# Side-chain changes in a nanobody against an Oceanispirochaeta DUF493 protein

Target, a DUF493 domain-containing protein: MKKNKIAYPCTWSFRAIGINKEDMIRDIKIIMASRKYELKDANKKGKYLSLNLSLWVHSEIERNGIFNTIKSCDSVTVVL

Starting nanobody: QVQLQESGGGLVQPGGSLRLSCAASGSTSSIRIMGWYRQAPGKQRELVAAIFKRGYKNYADSVKGRFTISRDNAKNTVYLQMNSLKPEDTAVYYCTAYISGSPDPYWGQGTQVTVSS

The two are predicted to dock like this:
Amino acid sequence: MKKNKIAYPCTWSFRAIGINKEDMIRDIKIIMASRKYELKDANKKGKYLSLNLSLWVHSEIERNGIFNTIKSCDSVTVVL
Amino acid sequence: QVQLQESGGGLVQPGGSLRLSCAASGSTSSIRIMGWYRQAPGKQRELVAAIFKRGYKNYADSVKGRFTISRDNAKNTVYLQMNSLKPEDTAVYYCTAYISGSPDPYWGQGTQVTVSS
């Protein structure tokens, strides 16, 4: 099987999962600062809801940095 | 239910430094984020710096390397150390606090920072 290989730069999507949509939206806006991004509602399951965050990333280091930053938000239970 | 009190603003020459403080009182255990916004005359209010409960710090690009946000959890106080100040940093600086489940942040009254020769 071929190895999966990510060519940078590219658009990358993260899924943020939490309980309070408005808190997640505010936290994401703050951590994105001046970065351009798209934020879309995704599914709900019970008390949990998801947001899809999409943005242009220039490297695996940047992608992983953004992942860890989203993970640092109190409003986010899980980031995928 | 949260009150914010800013201090530390003033007049300073270019290249100088100021340290802003913001003390939070009231129902402070539910604060998720504290931060600073600024508004210059004729411009929109913009984020300067924010600090999350878990310690993550975020800065506007225009202040990175010059400003440092910090927090004293025992005093529920955040600080903004502003170094290498420029005339374009002149603005009213507002402390903010974002609370769990609240639709809007709490705002302080603002403190004037003026950078001028």

The site spans the target's helical residues Glu22, Asp23, Ile25, Arg26, Asp27, Ile30, Ile31, Thr69 and Ser72, and loop residues Asn20, Ala33, Arg35, Cys73 and Asp74. Numbering is sequential along each chain, rather than by an antibody scheme. All structures and outcomes here are computed predictions, unverified by experiment.

Each variant changes the nanobody and is compared with the baseline, the best design up to that point.

## R54D/N58V

With R54D/N58V in CDR2, predicted binding is much weaker. Binder Arg54 forms a salt bridge with target Asp74 and hydrogen-bonds to the backbone of target Lys71 and Cys73, while binder Asn58 bonds to the backbone of target Ile30. The variant cannot be placed reliably, plausibly because aspartate repels Asp74.

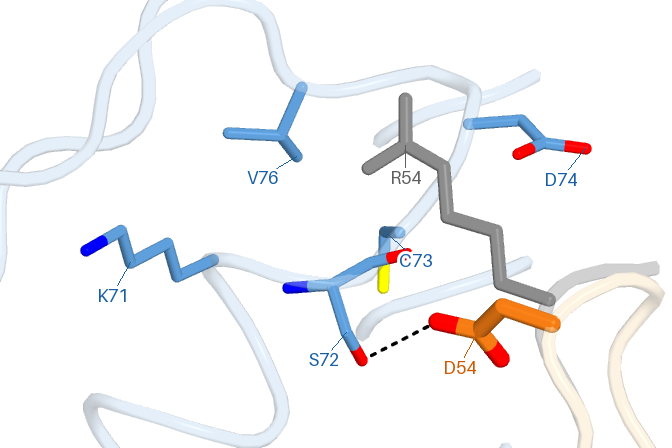
R54D near target Lys71, Cys73 and Asp74, with the old side chain gray, the new one orange and target residues blue. Dashes in these pictures mark polar contacts in a single prediction; the text goes by what most predictions agree on, which may be fewer bonds.

## R32P/F52D

R32P/F52D is predicted to destabilize the complex greatly. In CDR1, Arg32 forms salt bridges with target Asp23 and Asp27; in CDR2, Phe52 rests against target Asp27, Ile30, Ile31 and Cys73. No dependable pose emerges. Proline removes a complementary charge, and aspartate probably suits neither the hydrophobic patch nor its acidic edge.

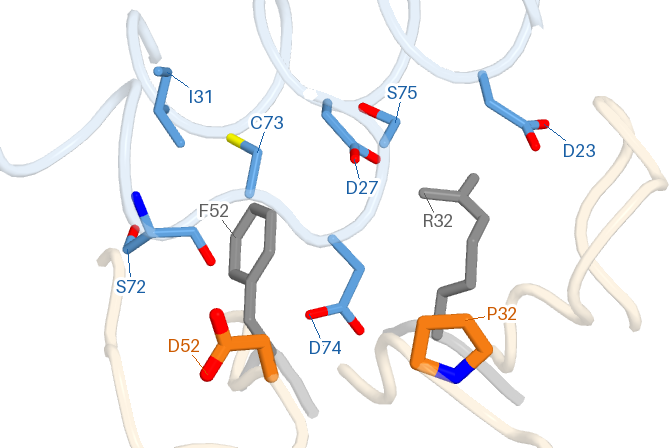
R32P/F52D laid onto the baseline pose, near target Asp23, Asp27 and Ile31.

## F52Y/R54N

F52Y/R54N comes out far behind in the prediction, with an uncertain pose. Tyrosine adds a hydroxyl that may be hard to accommodate near the target's isoleucines, and neutral asparagine cannot replace the salt bridge to target Asp74.

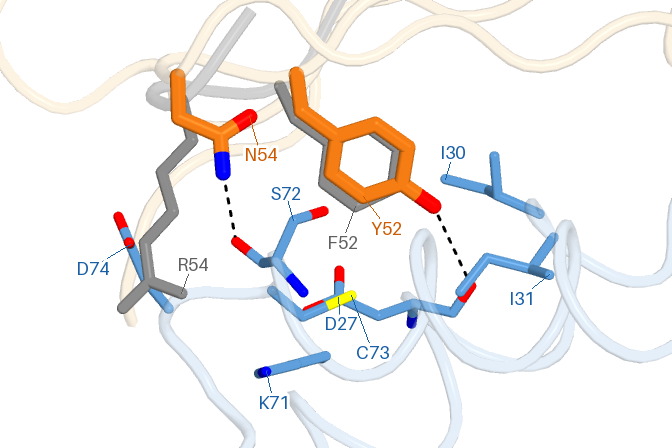
F52Y/R54N near target Ile30, Ile31 and Asp74.

## Y56L/N58V

For Y56L/N58V in CDR2, predicted binding is much stronger, and this variant becomes the baseline. Binder Tyr56 lies against target Ile31 and Thr69, whereas the smaller leucine meets Thr69 and Ser72. Binder Val58 trades a hydrogen bond for nonpolar contact with target Ile30 and Ile31.

Elsewhere, binder Arg32 is no longer close to the like-charged target Arg26, and binder Ser102 loses its backbone bond to that residue. The aliphatic pair probably fits this surface better, though neither change can be credited alone. The earlier loss with N58V now looks more attributable to R54D.

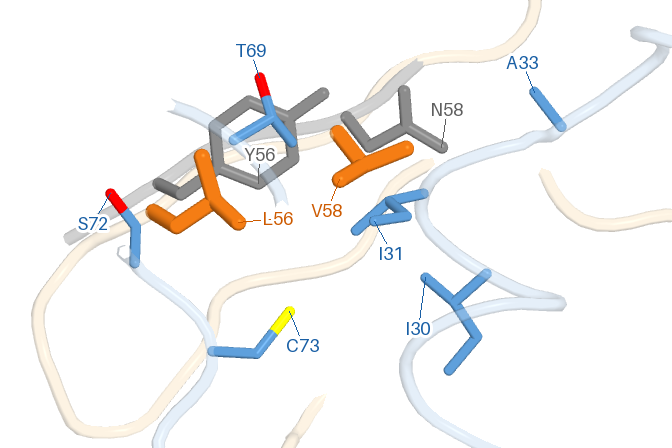
Y56L/N58V near target Ile30, Ile31, Thr69 and Ser72.

## A50S/L56F/P103E

The predicted effect of A50S/L56F/P103E is strongly negative. In CDR2, Ser50 only grazes target Ile30, as alanine does, and Phe56 keeps leucine's contacts with target Thr69 and Ser72. In CDR3, Glu103 retains the backbone bond to target Arg26 but brings a negative charge near target Glu22, a possible source of repulsion.

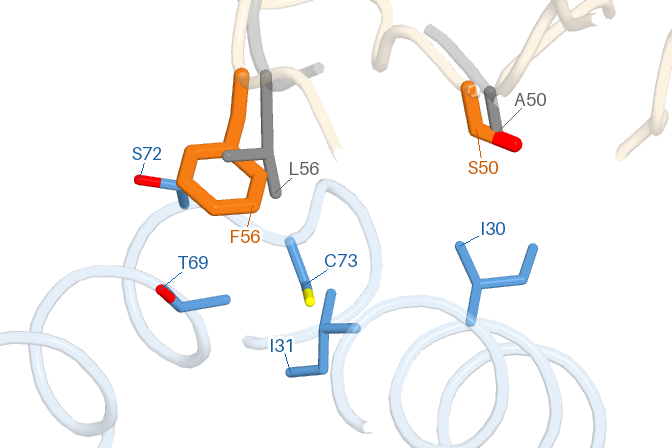
L56F and A50S near target Ile30, Thr69 and Ser72.

## I33Y/P103Q

I33Y/P103Q makes predicted binding much weaker. Binder Tyr33, in CDR1, still contacts target Ile30, but its ring may fit less well than isoleucine. The backbone bond to target Arg26 passes from binder position 103 to Ser102. These modest shifts do not clearly explain the loss.

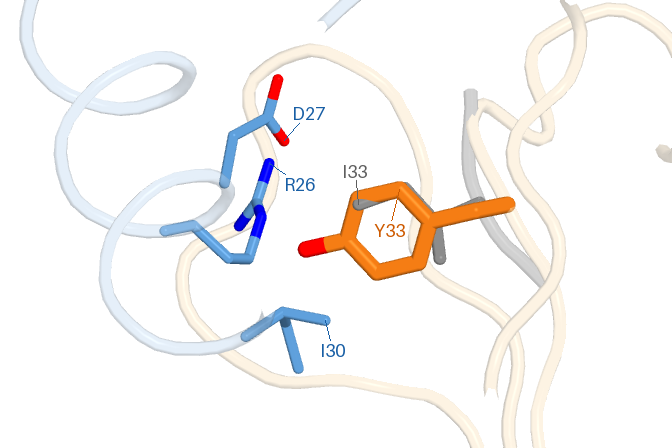
I33Y near target Arg26, Asp27 and Ile30.

## G101N/P103I

G101N/P103I in CDR3 leaves the prediction essentially unchanged, so the baseline stays. Binder Asn101 keeps the backbone bond to target Asp23 and adds a hydrogen bond to target Asn20. Binder Ile103 loses proline's bond to target Arg26 and only brushes it and Glu22. Gain and loss may cancel.

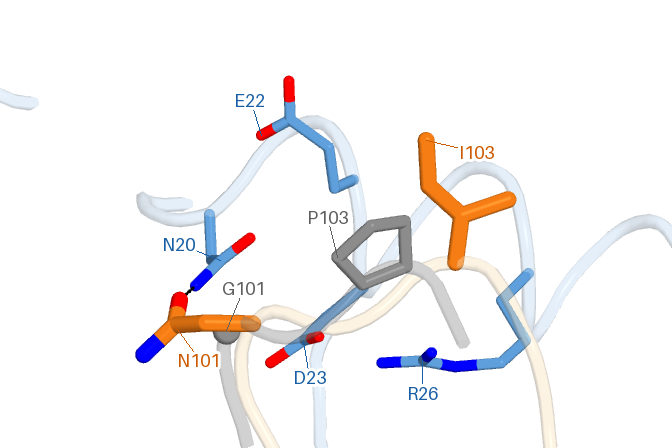
G101N/P103I near target Asn20, Glu22, Asp23 and Arg26.

## L56Y/V58N/Y98W

L56Y/V58N/Y98W falls far behind in the prediction and has no trustworthy pose. It restores the starting CDR2 and enlarges CDR3's Tyr98, which lies against target Arg26 and Ile30. The starting design does adopt a pose and differs only at position 98, suggesting that tryptophan is too bulky there.

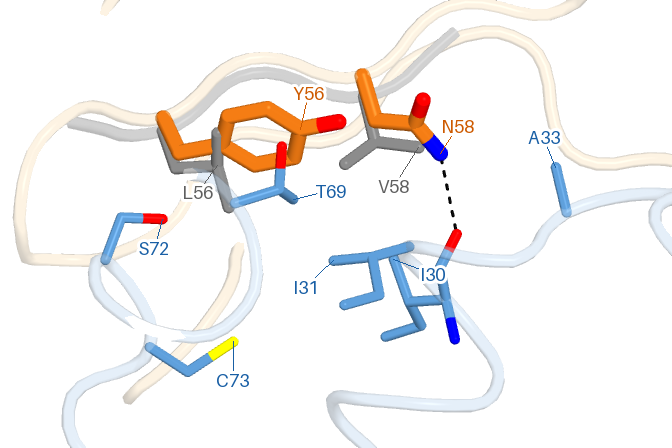
L56Y/V58N near target Ile30, Ile31, Thr69 and Ser72.

## R32H/L56S/V58M

Predicted binding is much weaker for R32H/L56S/V58M, whose position on the target is unresolved. Mostly neutral histidine is a poor substitute in salt bridges to target Asp23 and Asp27. Serine offers less surface to target Thr69, and methionine may crowd target Ile30 and Ile31.

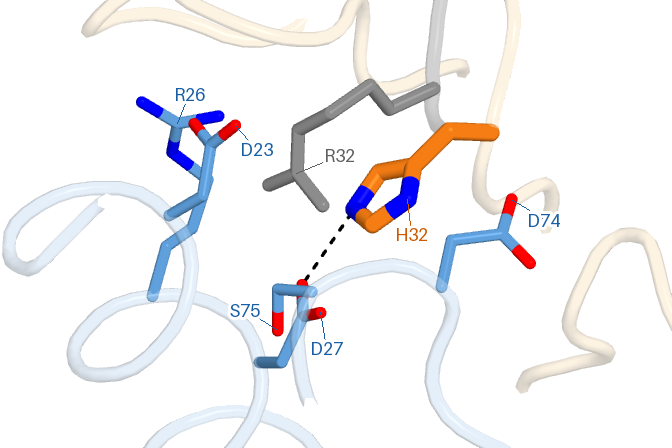
R32H near target Asp23, Arg26 and Asp27.

## L56H/Y98M/D104V

L56H/Y98M/D104V is predicted to destabilize the complex substantially. Binder His56 keeps leucine's contacts and adds a hydrogen bond to target Thr69, while Val104, in CDR3, gains only a glancing contact with target Arg26. Binder Met98 loses tyrosine's packing against Arg26, and Val58 loses target Ile30. Those losses may outweigh the new bond and other added contacts.

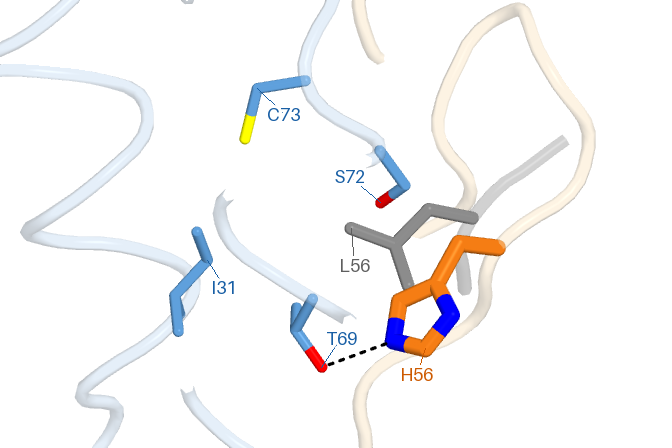
L56H near target Thr69 and Ser72.

## R32K/G101K/P105I

R32K/G101K/P105I has a large negative predicted effect. Binder Lys32 keeps arginine's charge but not its salt bridges to target Asp23 and Asp27, perhaps because of its shorter reach. In CDR3, Lys101 preserves the backbone bond to Asp23, position 105 still makes no lasting contact, and the bond to target Arg26 moves from Pro103 to Ile99.

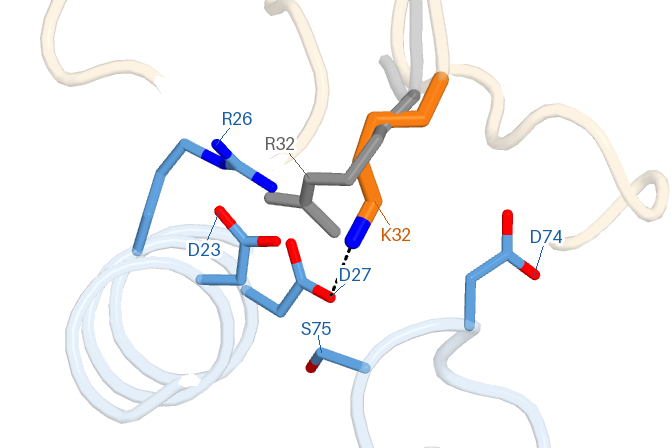
R32K near target Asp23, Arg26 and Asp27.

## F52Y/L56R

With F52Y/L56R, predicted binding is far weaker and no convincing pose appears. Both changes add polarity where CDR2 covers the target, from Ile30 and Ile31 across to Thr69 and Ser72. Burying a hydroxyl or a charge there is probably costly.

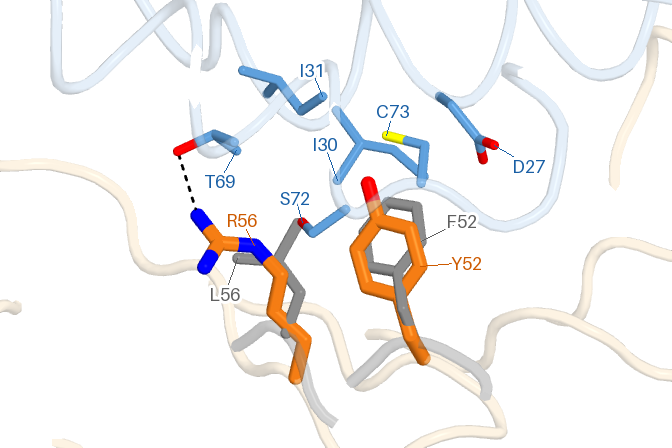
F52Y/L56R near target Ile30, Ile31, Thr69 and Ser72.

## K53R/S100G/P103I

K53R/S100G/P103I comes out ahead in the prediction and becomes the baseline. In CDR2, Arg53 only skims target Asp74, as lysine does. In CDR3, Gly100 gives up serine's hydrogen bond to target Asp23, and Ile103 trades proline's bond to target Arg26 for packing against target Glu22.

Binder Ile99 and Ser102 now make backbone bonds to Arg26, and binder Ile33 packs against it. Meanwhile binder Arg32 draws away from target Asp23 and Asp27, and Val58 from target Ile30. Adding glycine and removing proline may let the loop settle around Arg26. P103I gives no gain alongside G101N, so its context probably matters.

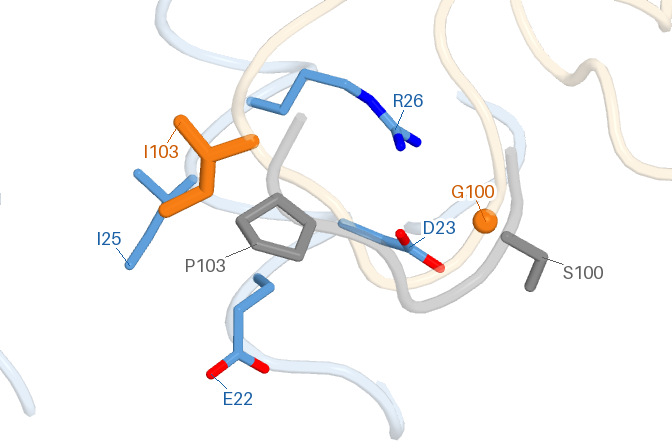
P103I and S100G near target Glu22, Asp23 and Arg26.

## L56F/Y98V/S102N

L56F/Y98V/S102N greatly weakens predicted binding. Binder Phe56 lacks the contact that leucine now makes with target Cys73, and the short Val98 misses target Ile30. Binder Asn102 and Ile99 lose the backbone bonds to target Arg26, and Ile103 leaves target Glu22. A restored salt bridge from binder Arg32 to target Asp27 apparently cannot compensate.

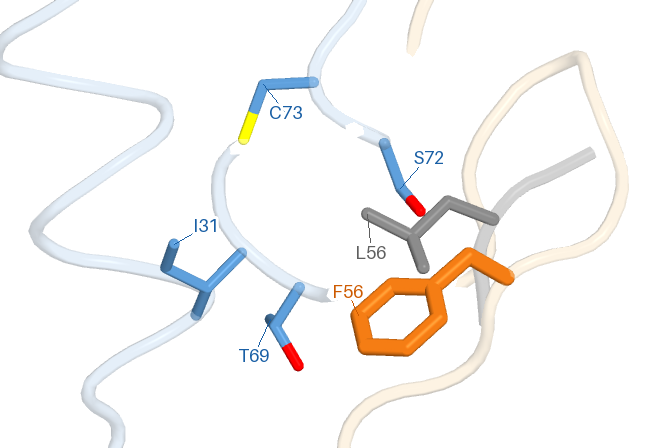
L56F near target Thr69, Ser72 and Cys73.

## R32G/S102G

The predicted effect of R32G/S102G is sharply negative. Binder position 32 loses its faint contacts with target Arg26 and Asp74, and Gly102 loses the backbone bond to Arg26, although binder Arg54 gains bonds to the backbone of target Cys73 and Asp74. The glycines may make the loops too flexible, but the contacts explain little of so large a loss.

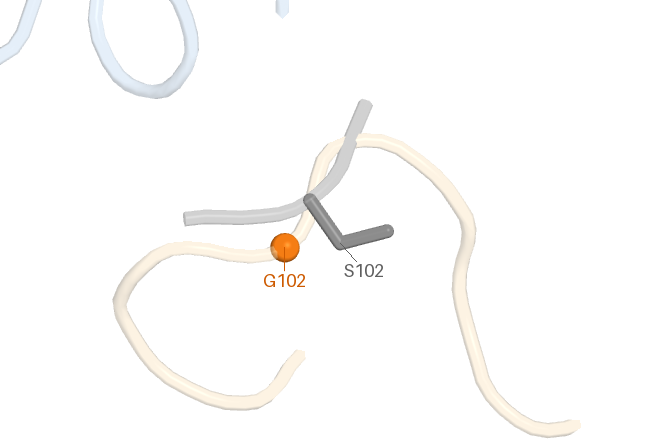
S102G, with no target residue close enough to be drawn.

## F52S/R53K/Y98F

F52S/R53K/Y98F ends far behind in the prediction, without a credible pose. Lys53 reverses a change at a marginal contact, and Phe98 keeps its ring but drops the hydroxyl. The likeliest cause is Ser52, which is too small and polar to cover target Ile30 and Ile31.

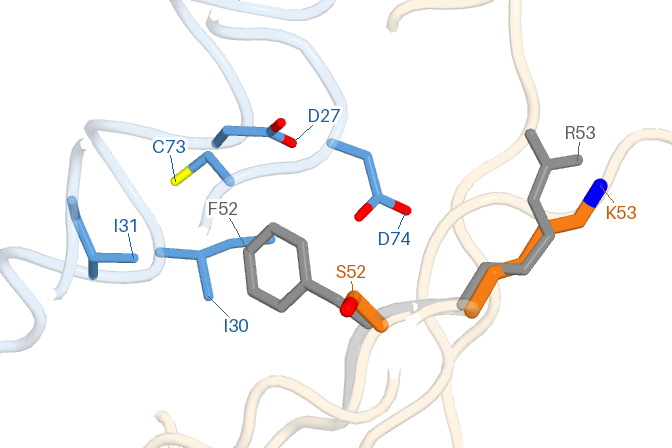
F52S and R53K laid onto the baseline pose, near target Ile30, Ile31 and Asp74.

## F52L/Y98R

F52L/Y98R is predicted to destabilize the complex markedly. The nanobody docks differently, with its Leu52 against target Val78 and its Arg98 against target Phe67. Removing both rings around target Ile30, and putting a positive charge where it would face target Arg26, plausibly disfavors the original pose.

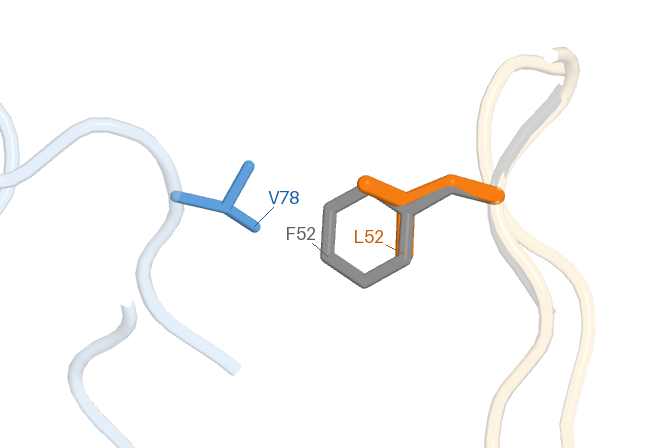
F52L near target Val78, with the old binder laid onto the new pose.

## K57I/I99V/G101N

K57I/I99V/G101N leaves predicted binding about level, and the baseline stays. Position 57, in CDR2, has no stable target contact either way. Binder Val99 loses the backbone bond to target Arg26, and Asn101 replaces the bond to target Asp23 with packing. Other shifts may balance these, including a salt bridge from framework Asp61 to target Arg35 and renewed contact between binder Val58 and target Ile30.

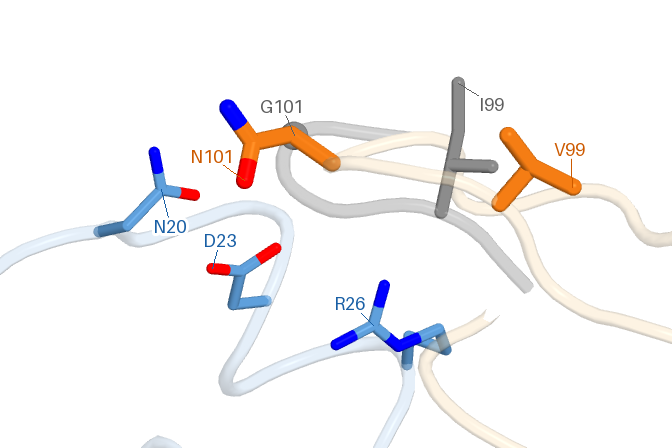
G101N and I99V near target Asn20, Asp23 and Arg26.

## R32K/I33Y

Under R32K/I33Y in CDR1, predicted binding is much weaker and the pose is indeterminate. Binder Arg32 has only slight contacts in this baseline, whereas Ile33 sits against target Arg26 and Ile30. A bulky tyrosine may therefore be the greater disturbance, though the two changes are not separated.

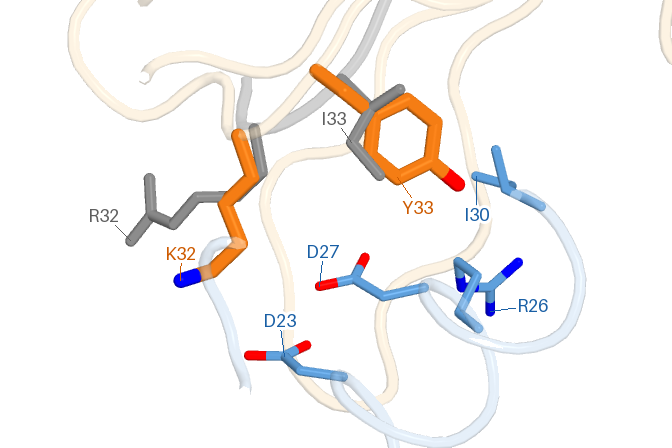
I33Y/R32K near target Asp23, Arg26, Asp27 and Ile30.

## The final design

The best design carries Y56L/N58V and K53R/S100G/P103I: QVQLQESGGGLVQPGGSLRLSCAASGSTSSIRIMGWYRQAPGKQRELVAAIFRRGLKVYADSVKGRFTISRDNAKNTVYLQMNSLKPEDTAVYYCTAYIGGSIDPYWGQGTQVTVSS

Its predicted binding is much stronger than that of the starting nanobody, and confidence in the modelled interface is moderate.

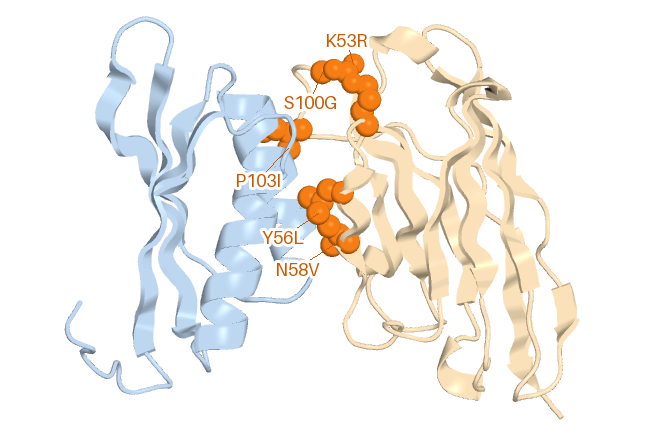
The final complex, with the target pale blue, the binder pale orange and side chains that differ from the start as orange spheres.

## What the predictions favor

The predictions favor nonpolar coverage of target Ile30 and Ile31 by binder Ile33, Phe52, Val58 and Tyr98, supported by framework Leu47. Medium-sized, aliphatic Leu56 suits the neighboring target Thr69, Ser72 and Cys73, and Arg54 supplies a positive partner for target Asp74. CDR3 appears to work best with a backbone that can bond to target Asp23 and Arg26, as it does with Gly100 and Ile103, the latter resting against target Glu22.

The predictions argue against replacing binder Phe52, Leu56 or Tyr98, enlarging Ile33, or placing acidic side chains at positions 54 and 103, opposite the target's carboxylates. Arg32 also seems worth keeping despite its slight final contacts, since every variant replacing it falls behind. Because the changes come in groups, these preferences for individual positions remain inferences.